# Antibody mutations against a DUF596 domain-containing protein

Target sequence: MDDEYLSEFGDTHDFEFKKNFFFDFIRYALENGYFKLGKNDCFLTGSIDEQLKLWKTAFPSHEKALLTDDGFFYIWFFLEECPAGFVWLFPQDDGSIYEHWT

Starting antibody Fv, each chain numbered sequentially: VH: QVQLVQSGAEVKKPGSSVKVSCKASGGTFSNYLVSWVRQAPGQGLEWMGGILPIFGKTNYAQKFQGRVTITADESTSTAYMELSSLRSEDTAVYYCARDRKLRSHRVPLPDPDYGIWGQGTTVTVSS VL: QSALTQPASVSASPGQSITISCTGTSSDVEDLDYVSWYQQHPGKAPKLLIFDVSKRPSGVSHRFSGSKSGNTASLTISGLQAEDEADYYCSSRLNVIRPVFGTGTKVTVL

Predicted complex (target, then binder):
């Protein structure tokens, strides 16, 4: 009984843990300059906290709202409702920065 | 302006199939979820399924799984819905619609025009 | 039947305001993700009025506004006009792909 309860409680926390890990990763990468957030050829502006709040506000409340029916494709990140994609920053030998937009 | 133009009305016998076309005029389906929705006389709206053409992904409502096939031809900007094993309760107006829009990362897409619907195709199934 | 439940009908006089409710009656829809509202005149295709709970597409009158609280979304039509006489449907999402439509509300302008 306790294992079944903890398993079901763990499944609920599994999405919240994934979501928290996702936002922790974004914060870390922004703080360290690994990427910026952008869409429509524009970077998001404001502090890291403001940018994360924009994402957290837009983020669906249920994991199934992110996925196709097969449960393997996170299509939400490609939809207009997603406020930004990752723009990976690669320093080049000539001093320029190559931007890889996703 | 984008318009979704559907094929004309159909009268069908039970047990047959119908294939309805939906052409995007002045636009495309490439960056949208394309949905098919039907409405029986005097009834509400019922989602049948949809396609994400750029990913080649189709999804069907459970009620229609096995009887409905949704396809898209990107070269002609035309989506298709085929419903087989028709019954009298399949008598309805069938609509196509551009539903969800994909996010653009470099080149901005036009402003969202969610909920562009075709004019509807009346399918009558009579025994 | 999984559903977003709406009142069957609502009526009011020109110039009045009405509110149409849309209630998620199952665990699959009670969060009301990505609520949209559609207007449908007789013999016509549905027209999108509101998306993402409260946003208006270009060209839709500011008389239409949307909101949600708990398991209920609402469409408000202020300054009711004769041409607002139509059927109104809410919709939400079971997942990113699957919409579900409300039962529909007939609005009559007296």
């Amino acid at each position: 009984m306790d294992d079944e309860y903890l398993s079901e409680f763990g499944d609920t926390h599994d999405f919240e843990f994934k979501k928290n890990f996702f936002f922790d990763f974004i914060r870390y990468a922004l703080e360290n300059g690994y990427f910026k957030l952008g869409k429509n050829d524009c970077f998001l502006t404001g502090s890291i906290d403001e940018q994360l709040k924009l994402w957290k506000t837009a983020f669906p409340s249920h994991e199934k709202a992110l996925l196709t029916d097969d449960g393997f494709f996170y299509i939400w990140f490609f939809l207009e409702e997603c406020p930004a994609g990752f723009v990976w920053l690669f320093p080049q030998d000539d001093g320029s920065i190559y931007e890889h937009w996703t | 302006q984008v318009q979704l133009v559907q094929s004309g009305a159909e009268v069908k016998k039970p047990g047959s199939s119908v294939k309805v076309s939906c052409k995007a005029s002045g636009g495309t389906f490439s960056n949208y979820l394309v949905s098919w929705v039907r409405q029986a006389p005097g009834q509400g709206l019922e989602w049948m399924g949809g396609i994400l053409p750029i990913f080649g992904k189709t999804n069907y409502a459970q009620k229609f799984q096995g009887r409905v096939t949704i396809t898209a031809d990107e070269s002609t900007s035309t989506a298709y819905m085929e419903l087989s094993s028709l019954r009298s309760e399949d008598t309805a107006v069938y609509y196509c619609a551009r539903d969800r829009k994909l996010r653009s990362h470099r080149v901005p897409l036009p402003d969202p025009d969610y909920g562009i619907w075709g004019q509807g195709t009346t399918v009558t199934v009579s025994s | 039947q999984s559903a977003l439940t709406q009142p069957a009908s609502v009526s009011a006089s020109p110039g009045q305001s009405i509110t149409i409710s849309c209630t998620g009656t199952s665990s699959d829809v009670e969060d009301l993700d990505y609520v949209s509202w559609y207007q449908q005149h007789p013999g016509k295709a549905p027209k999108l009025l509101i998306f993402d709970v409260s946003k208006r597409p270009s060209g839709v009158s500011h008389r239409f506004s949307g909101s949600k609280s708990g398991n209920t979304a609402s469409l408000t039509i202020s300054g009711l006009q004769a041409e607002d006489e139509a059927d109104y449907y809410c919709s939400s999402r079971l997942n990113v792909i699957r919409p579900v439509f409300g039962t529909g509300t007939k609005v009559t302008v007296l």

Every structure and binding outcome here is a computational prediction, and none is measured.

## Heavy-chain R103P

How does this mutation affect the predicted favourability of binding?

Result: It drops sharply, so the starting design remains the running best. In CDR-H3, R103 lies against target K39, L79, C82 and A84 and hydrogen-bonds to the backbone of target F77, F78 and T102. The variant has no reliable pose. Proline lacks both arginine's reach and a backbone NH, and either loss could matter.

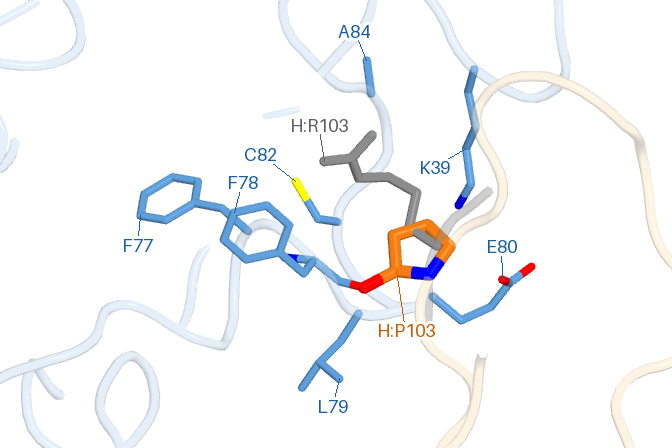
Heavy-chain R103P near target K39, F78 and L79, with the old side chain gray, the new one orange and target residues blue. Dashes in these pictures mark polar contacts in a single prediction; only those that persist from model to model count as bonds in the text.

## Heavy-chain F55Y + R103W

Is this pair likely to hurt the interaction?

Result: Yes, it likely does, and it is dropped. F55, in CDR-H2, originally rests on target F73, I75 and F78. The variant cannot be placed confidently. Rigid tryptophan may be a poor substitute for arginine's flexible, hydrogen-bonding side chain, though neither mutation is isolated.

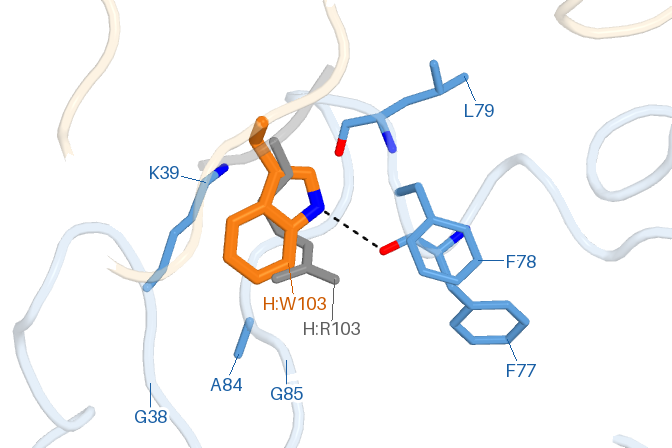
Heavy-chain R103W near target K39, F77 and F78.

## Heavy-chain F55W + S104K + light-chain L94G

Is this variant a predicted gain, loss or neutral change for binding?

Result: A loss, and it is discarded. Beforehand, F55 meets the target's hydrophobic patch, S104 shares a backbone hydrogen bond with target N40, and L94 grazes target K64. The new pose is too uncertain to show whether larger side chains or glycine's flexibility are responsible.

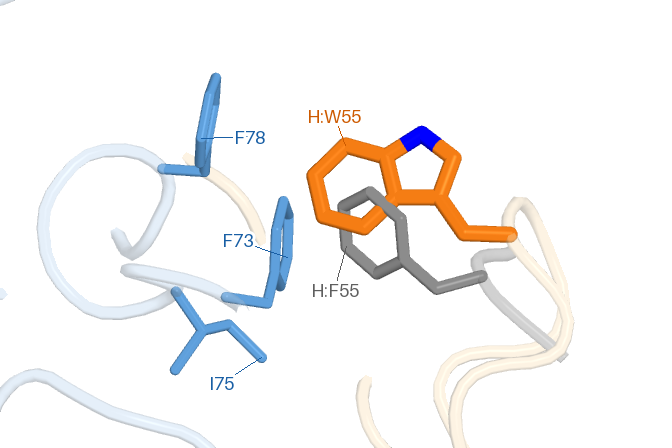
Heavy-chain F55W near target F73, I75 and F78.

## Heavy-chain I54K + P112D

Does this pair weaken the modelled interaction?

Result: No, it is essentially unaffected, and the starting design stays. Neither position touches the target consistently before or after, so the new charges probably find no partners.

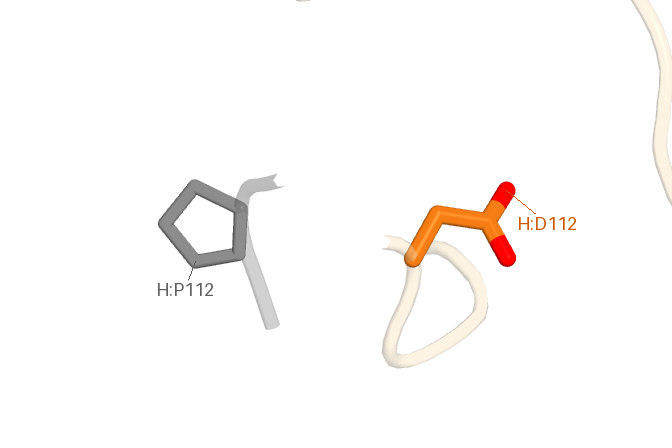
Heavy-chain P112D, with the old binder laid onto the new pose and no target residue close enough to draw.

## Heavy-chain L102F + S104N

What happens to the computed favourability of binding?

Result: It goes up, and this becomes the running best. L102 touches target F78, whereas the broader phenylalanine also covers target I75 and L79. N104 exchanges serine's backbone bond to target N40 for a hydrogen bond to the target W101 backbone and contact with target T102. Fuller hydrophobic coverage or the new polar contact could explain the gain.

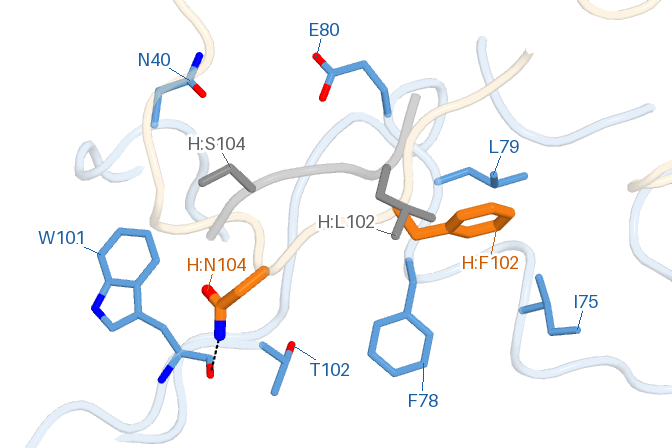
Heavy-chain L102F + S104N near target I75, F78, L79, W101 and T102.

## Heavy-chain N59S

Would you expect this mutation to hurt the interaction?

Result: No, it should help, and it joins the running best. In CDR-H2, N59 only brushes target D69, while serine hydrogen-bonds to it. The short hydroxyl side chain seems better placed for this acidic residue. Elsewhere, light-chain D33 gains hydrogen bonds to target S61, although heavy-chain N104 loses its hold on target W101 and T102.

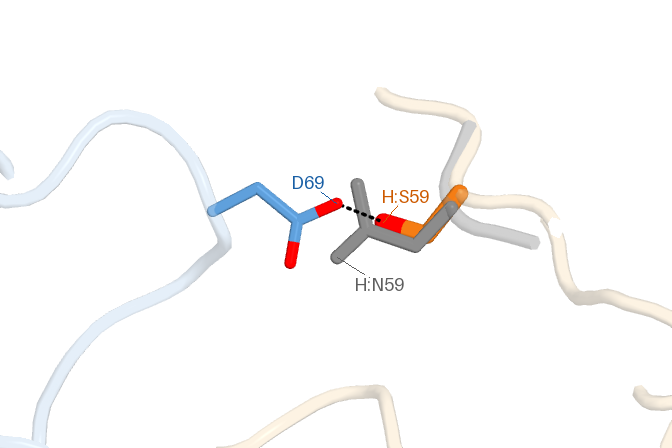
Heavy-chain N59S beside target D69.

## Heavy-chain R106P

Should predicted binding be labelled gain, loss or neutral?

Result: Loss, so R106 stays. Arginine holds target D41 through a salt bridge and a backbone hydrogen bond, and lies against target W101. Proline keeps no lasting contact, probably because it offers neither a positive charge nor a backbone NH.

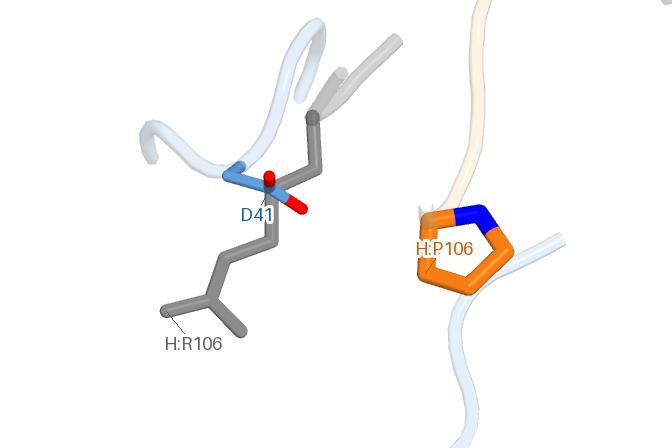
Heavy-chain R106P near target D41, with the old binder laid onto the new pose.

## Heavy-chain K101A + F102L + N104S

Is the interaction predicted to weaken with these mutations?

Result: No, it is about the same, and the running best is retained. A101 loses lysine's backbone bond to target E80, L102 keeps target F78 and L79 but releases I75, and S104, like N104, has only glancing contact. The contacts do not explain why undoing the earlier pair has no apparent cost here.

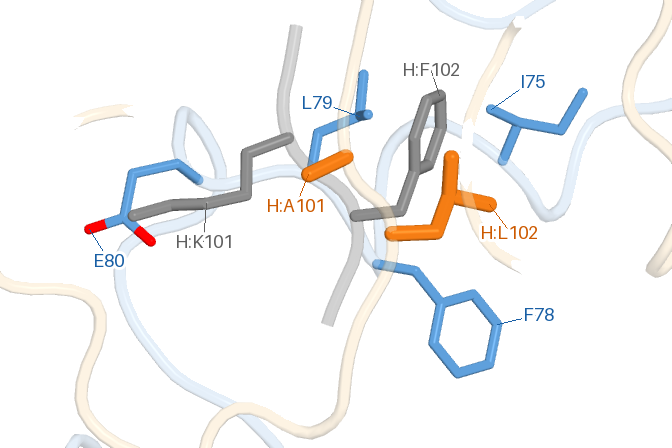
Heavy-chain F102L + K101A near target I75, F78, L79 and E80.

## Heavy-chain R103I + light-chain D52K + N95Y

How does the predicted favourability of binding respond?

Result: It falls steeply, and the variant is dropped. I103 preserves the backbone bond to target F78 but loses arginine's current hydrogen bond to target N40 and salt bridge with target E80. Light-chain position 52 has no stable contact either way. Y95 spreads over target K64 and L67–D69 but gives up a hydrogen bond to D69. Added packing may not repay the lost polar contacts, though the blame cannot be divided.

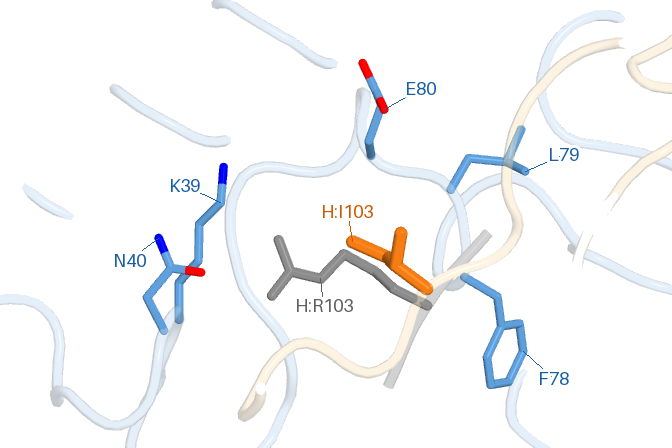
Heavy-chain R103I near target N40, F78 and E80.

## Heavy-chain F55Y + K101G + light-chain N95D

Are these mutations likely to harm the interaction?

Result: No, they should help, and all three enter the running best. Y55 keeps target I75 but leaves F73 and F78. G101 preserves the backbone bond to target E80, which needs no side chain. D95, in CDR-L3, touches target T68 and D69 without asparagine's hydrogen bond.

These local changes do not explain the gain, but neighbouring ones might. Heavy-chain K57 gains a salt bridge with target D69 as light-chain R98 loses one, and heavy-chain N104 bonds to target W101 again.

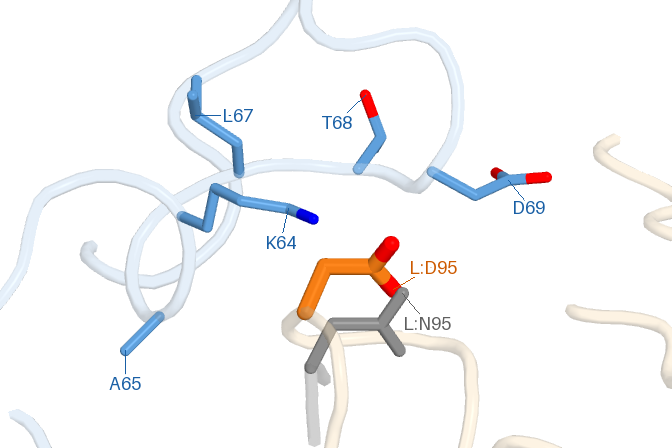
Light-chain N95D near target K64, T68 and D69.

## Light-chain D33W + R98Y

Which label fits the computed binding: gain, loss or neutral?

Result: A large loss, so neither is kept. D33, in CDR-L1, hydrogen-bonds to target S61 and H62, whereas tryptophan merely leans on target H62 and A65. Y98 retains little of arginine's contact with target D69. Both mutations put aromatic rings against polar target loops, plausibly a poor match.

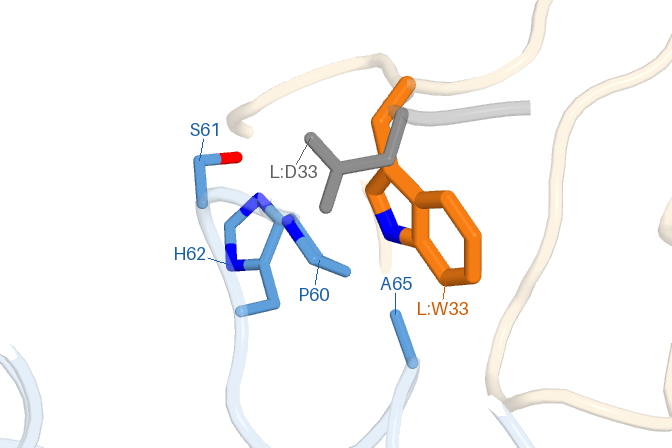
Light-chain D33W near target S61, H62 and A65.

## Light-chain D33S + Y34F

Does the modelled interaction weaken with this pair?

Result: Yes, it weakens, and the running best stands. S33 loses aspartate's hydrogen bonds to target S61 and H62. F34 still touches target P60 but lacks the hydroxyl for tyrosine's bond to target W76. Either missing polar contact could account for the decline.

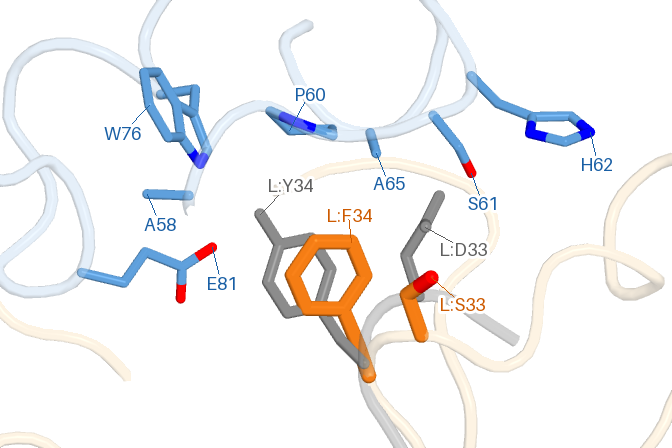
Light-chain Y34F + D33S near target P60, S61, H62 and W76.

## Heavy-chain K57N + R106H + light-chain D33K

How do these mutations affect the expected favourability of binding?

Result: It goes down greatly, and none is carried forward. In the running best, K57 forms salt bridges with target D69 and D70, R106 does so with target D41 and E99, and D33 bonds to target S61 and H62. No dependable pose emerges for the variant, but removing or reversing these charges probably disrupts several anchors together.

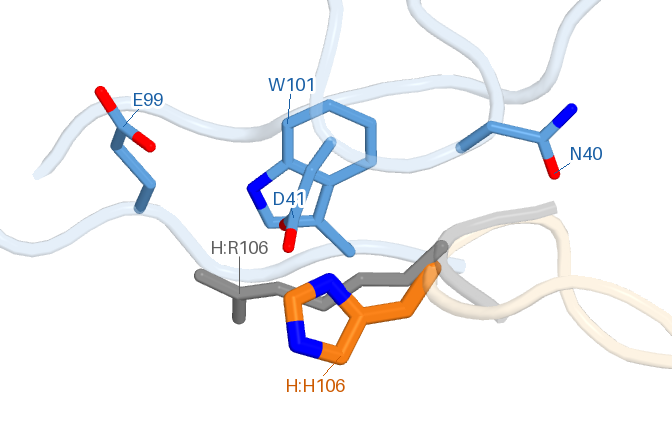
Heavy-chain R106H near target D41, E99 and W101.

## Heavy-chain Y55F + S59K + light-chain I97L

Is this combination likely to hurt the interaction?

Result: Yes, probably severely, and it is set aside. F55 regains target F78, K59 replaces serine's hydrogen bond to target D69 with a salt bridge, and L97 adds target I75 to its contact with T68. However, heavy-chain K57 loses target T68 and D69, and heavy-chain G101 loses its bond to target E80. The new lysine may displace K57, although no variant tests it alone.

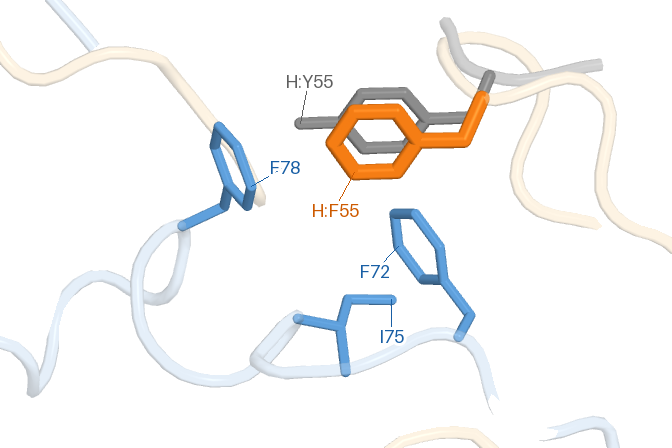
Heavy-chain Y55F near target F72, I75 and F78.

## Heavy-chain H105I

Is the predicted effect on binding a gain, a loss or neutral?

Result: A large loss, so H105 stays. Histidine hydrogen-bonds to the backbone of target N40, F77 and T102 and nestles against target C82, A84 and G85. Isoleucine keeps the N40 bond and picks up target D41 and W101, but loses the F77 and T102 bonds and the C82 and A84 contacts. Heavy-chain R103 also releases target N40. The site seems to prefer a flat, polar ring to a branched hydrocarbon.

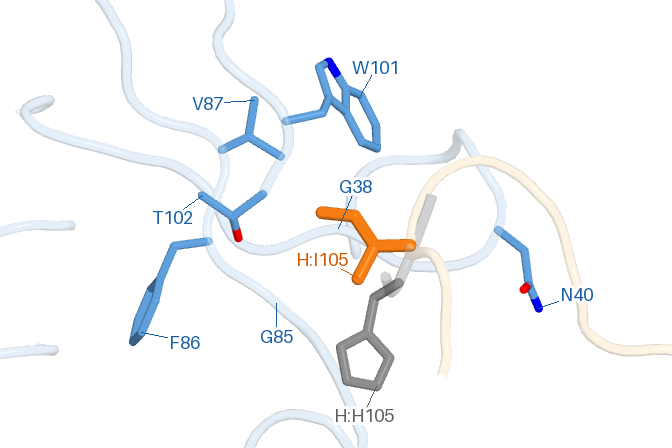
Heavy-chain H105I near target N40, G85, W101 and T102.

## The overall best design

The best design carries heavy-chain F55Y + N59S + K101G + L102F + S104N and light-chain N95D. It is predicted to bind far better than the start, with a confidently modelled interface.

Final sequence: VH: QVQLVQSGAEVKKPGSSVKVSCKASGGTFSNYLVSWVRQAPGQGLEWMGGILPIYGKTSYAQKFQGRVTITADESTSTAYMELSSLRSEDTAVYYCARDRGFRNHRVPLPDPDYGIWGQGTTVTVSS VL: QSALTQPASVSASPGQSITISCTGTSSDVEDLDYVSWYQQHPGKAPKLLIFDVSKRPSGVSHRFSGSKSGNTASLTISGLQAEDEADYYCSSRLDVIRPVFGTGTKVTVL

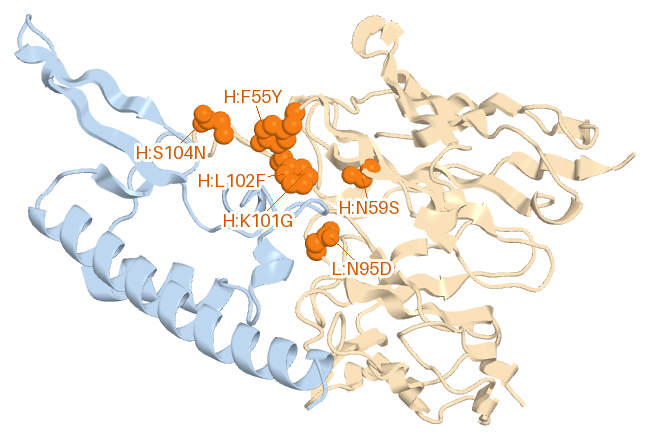
The whole final complex, with the target pale blue, the binder pale orange and side chains that differ from the start as orange spheres.

## What the target wants from a binder

The predictions favour a CDR-H3 that combines backbone hydrogen bonds with specific polar side chains. Single mutations support heavy-chain R103 near target N40 and E80, H105 against the target backbone, and R106 at target D41. Heavy-chain position 101 needs no side chain, while position 102 suits phenylalanine or leucine against target F78 and L79. Light-chain V96 covers the adjoining hydrophobic surface but is untested.

At target D69 and D70, the models favour small, polar heavy-chain S59 beside positively charged K57. Combined mutations suggest keeping light-chain D33 and Y34 as hydrogen-bonding partners for target S61, H62 and W76.

The predictions argue against proline at heavy-chain 103 or 106, against trading polar anchors for hydrophobic bulk, and, more tentatively, against a second lysine at heavy-chain 59.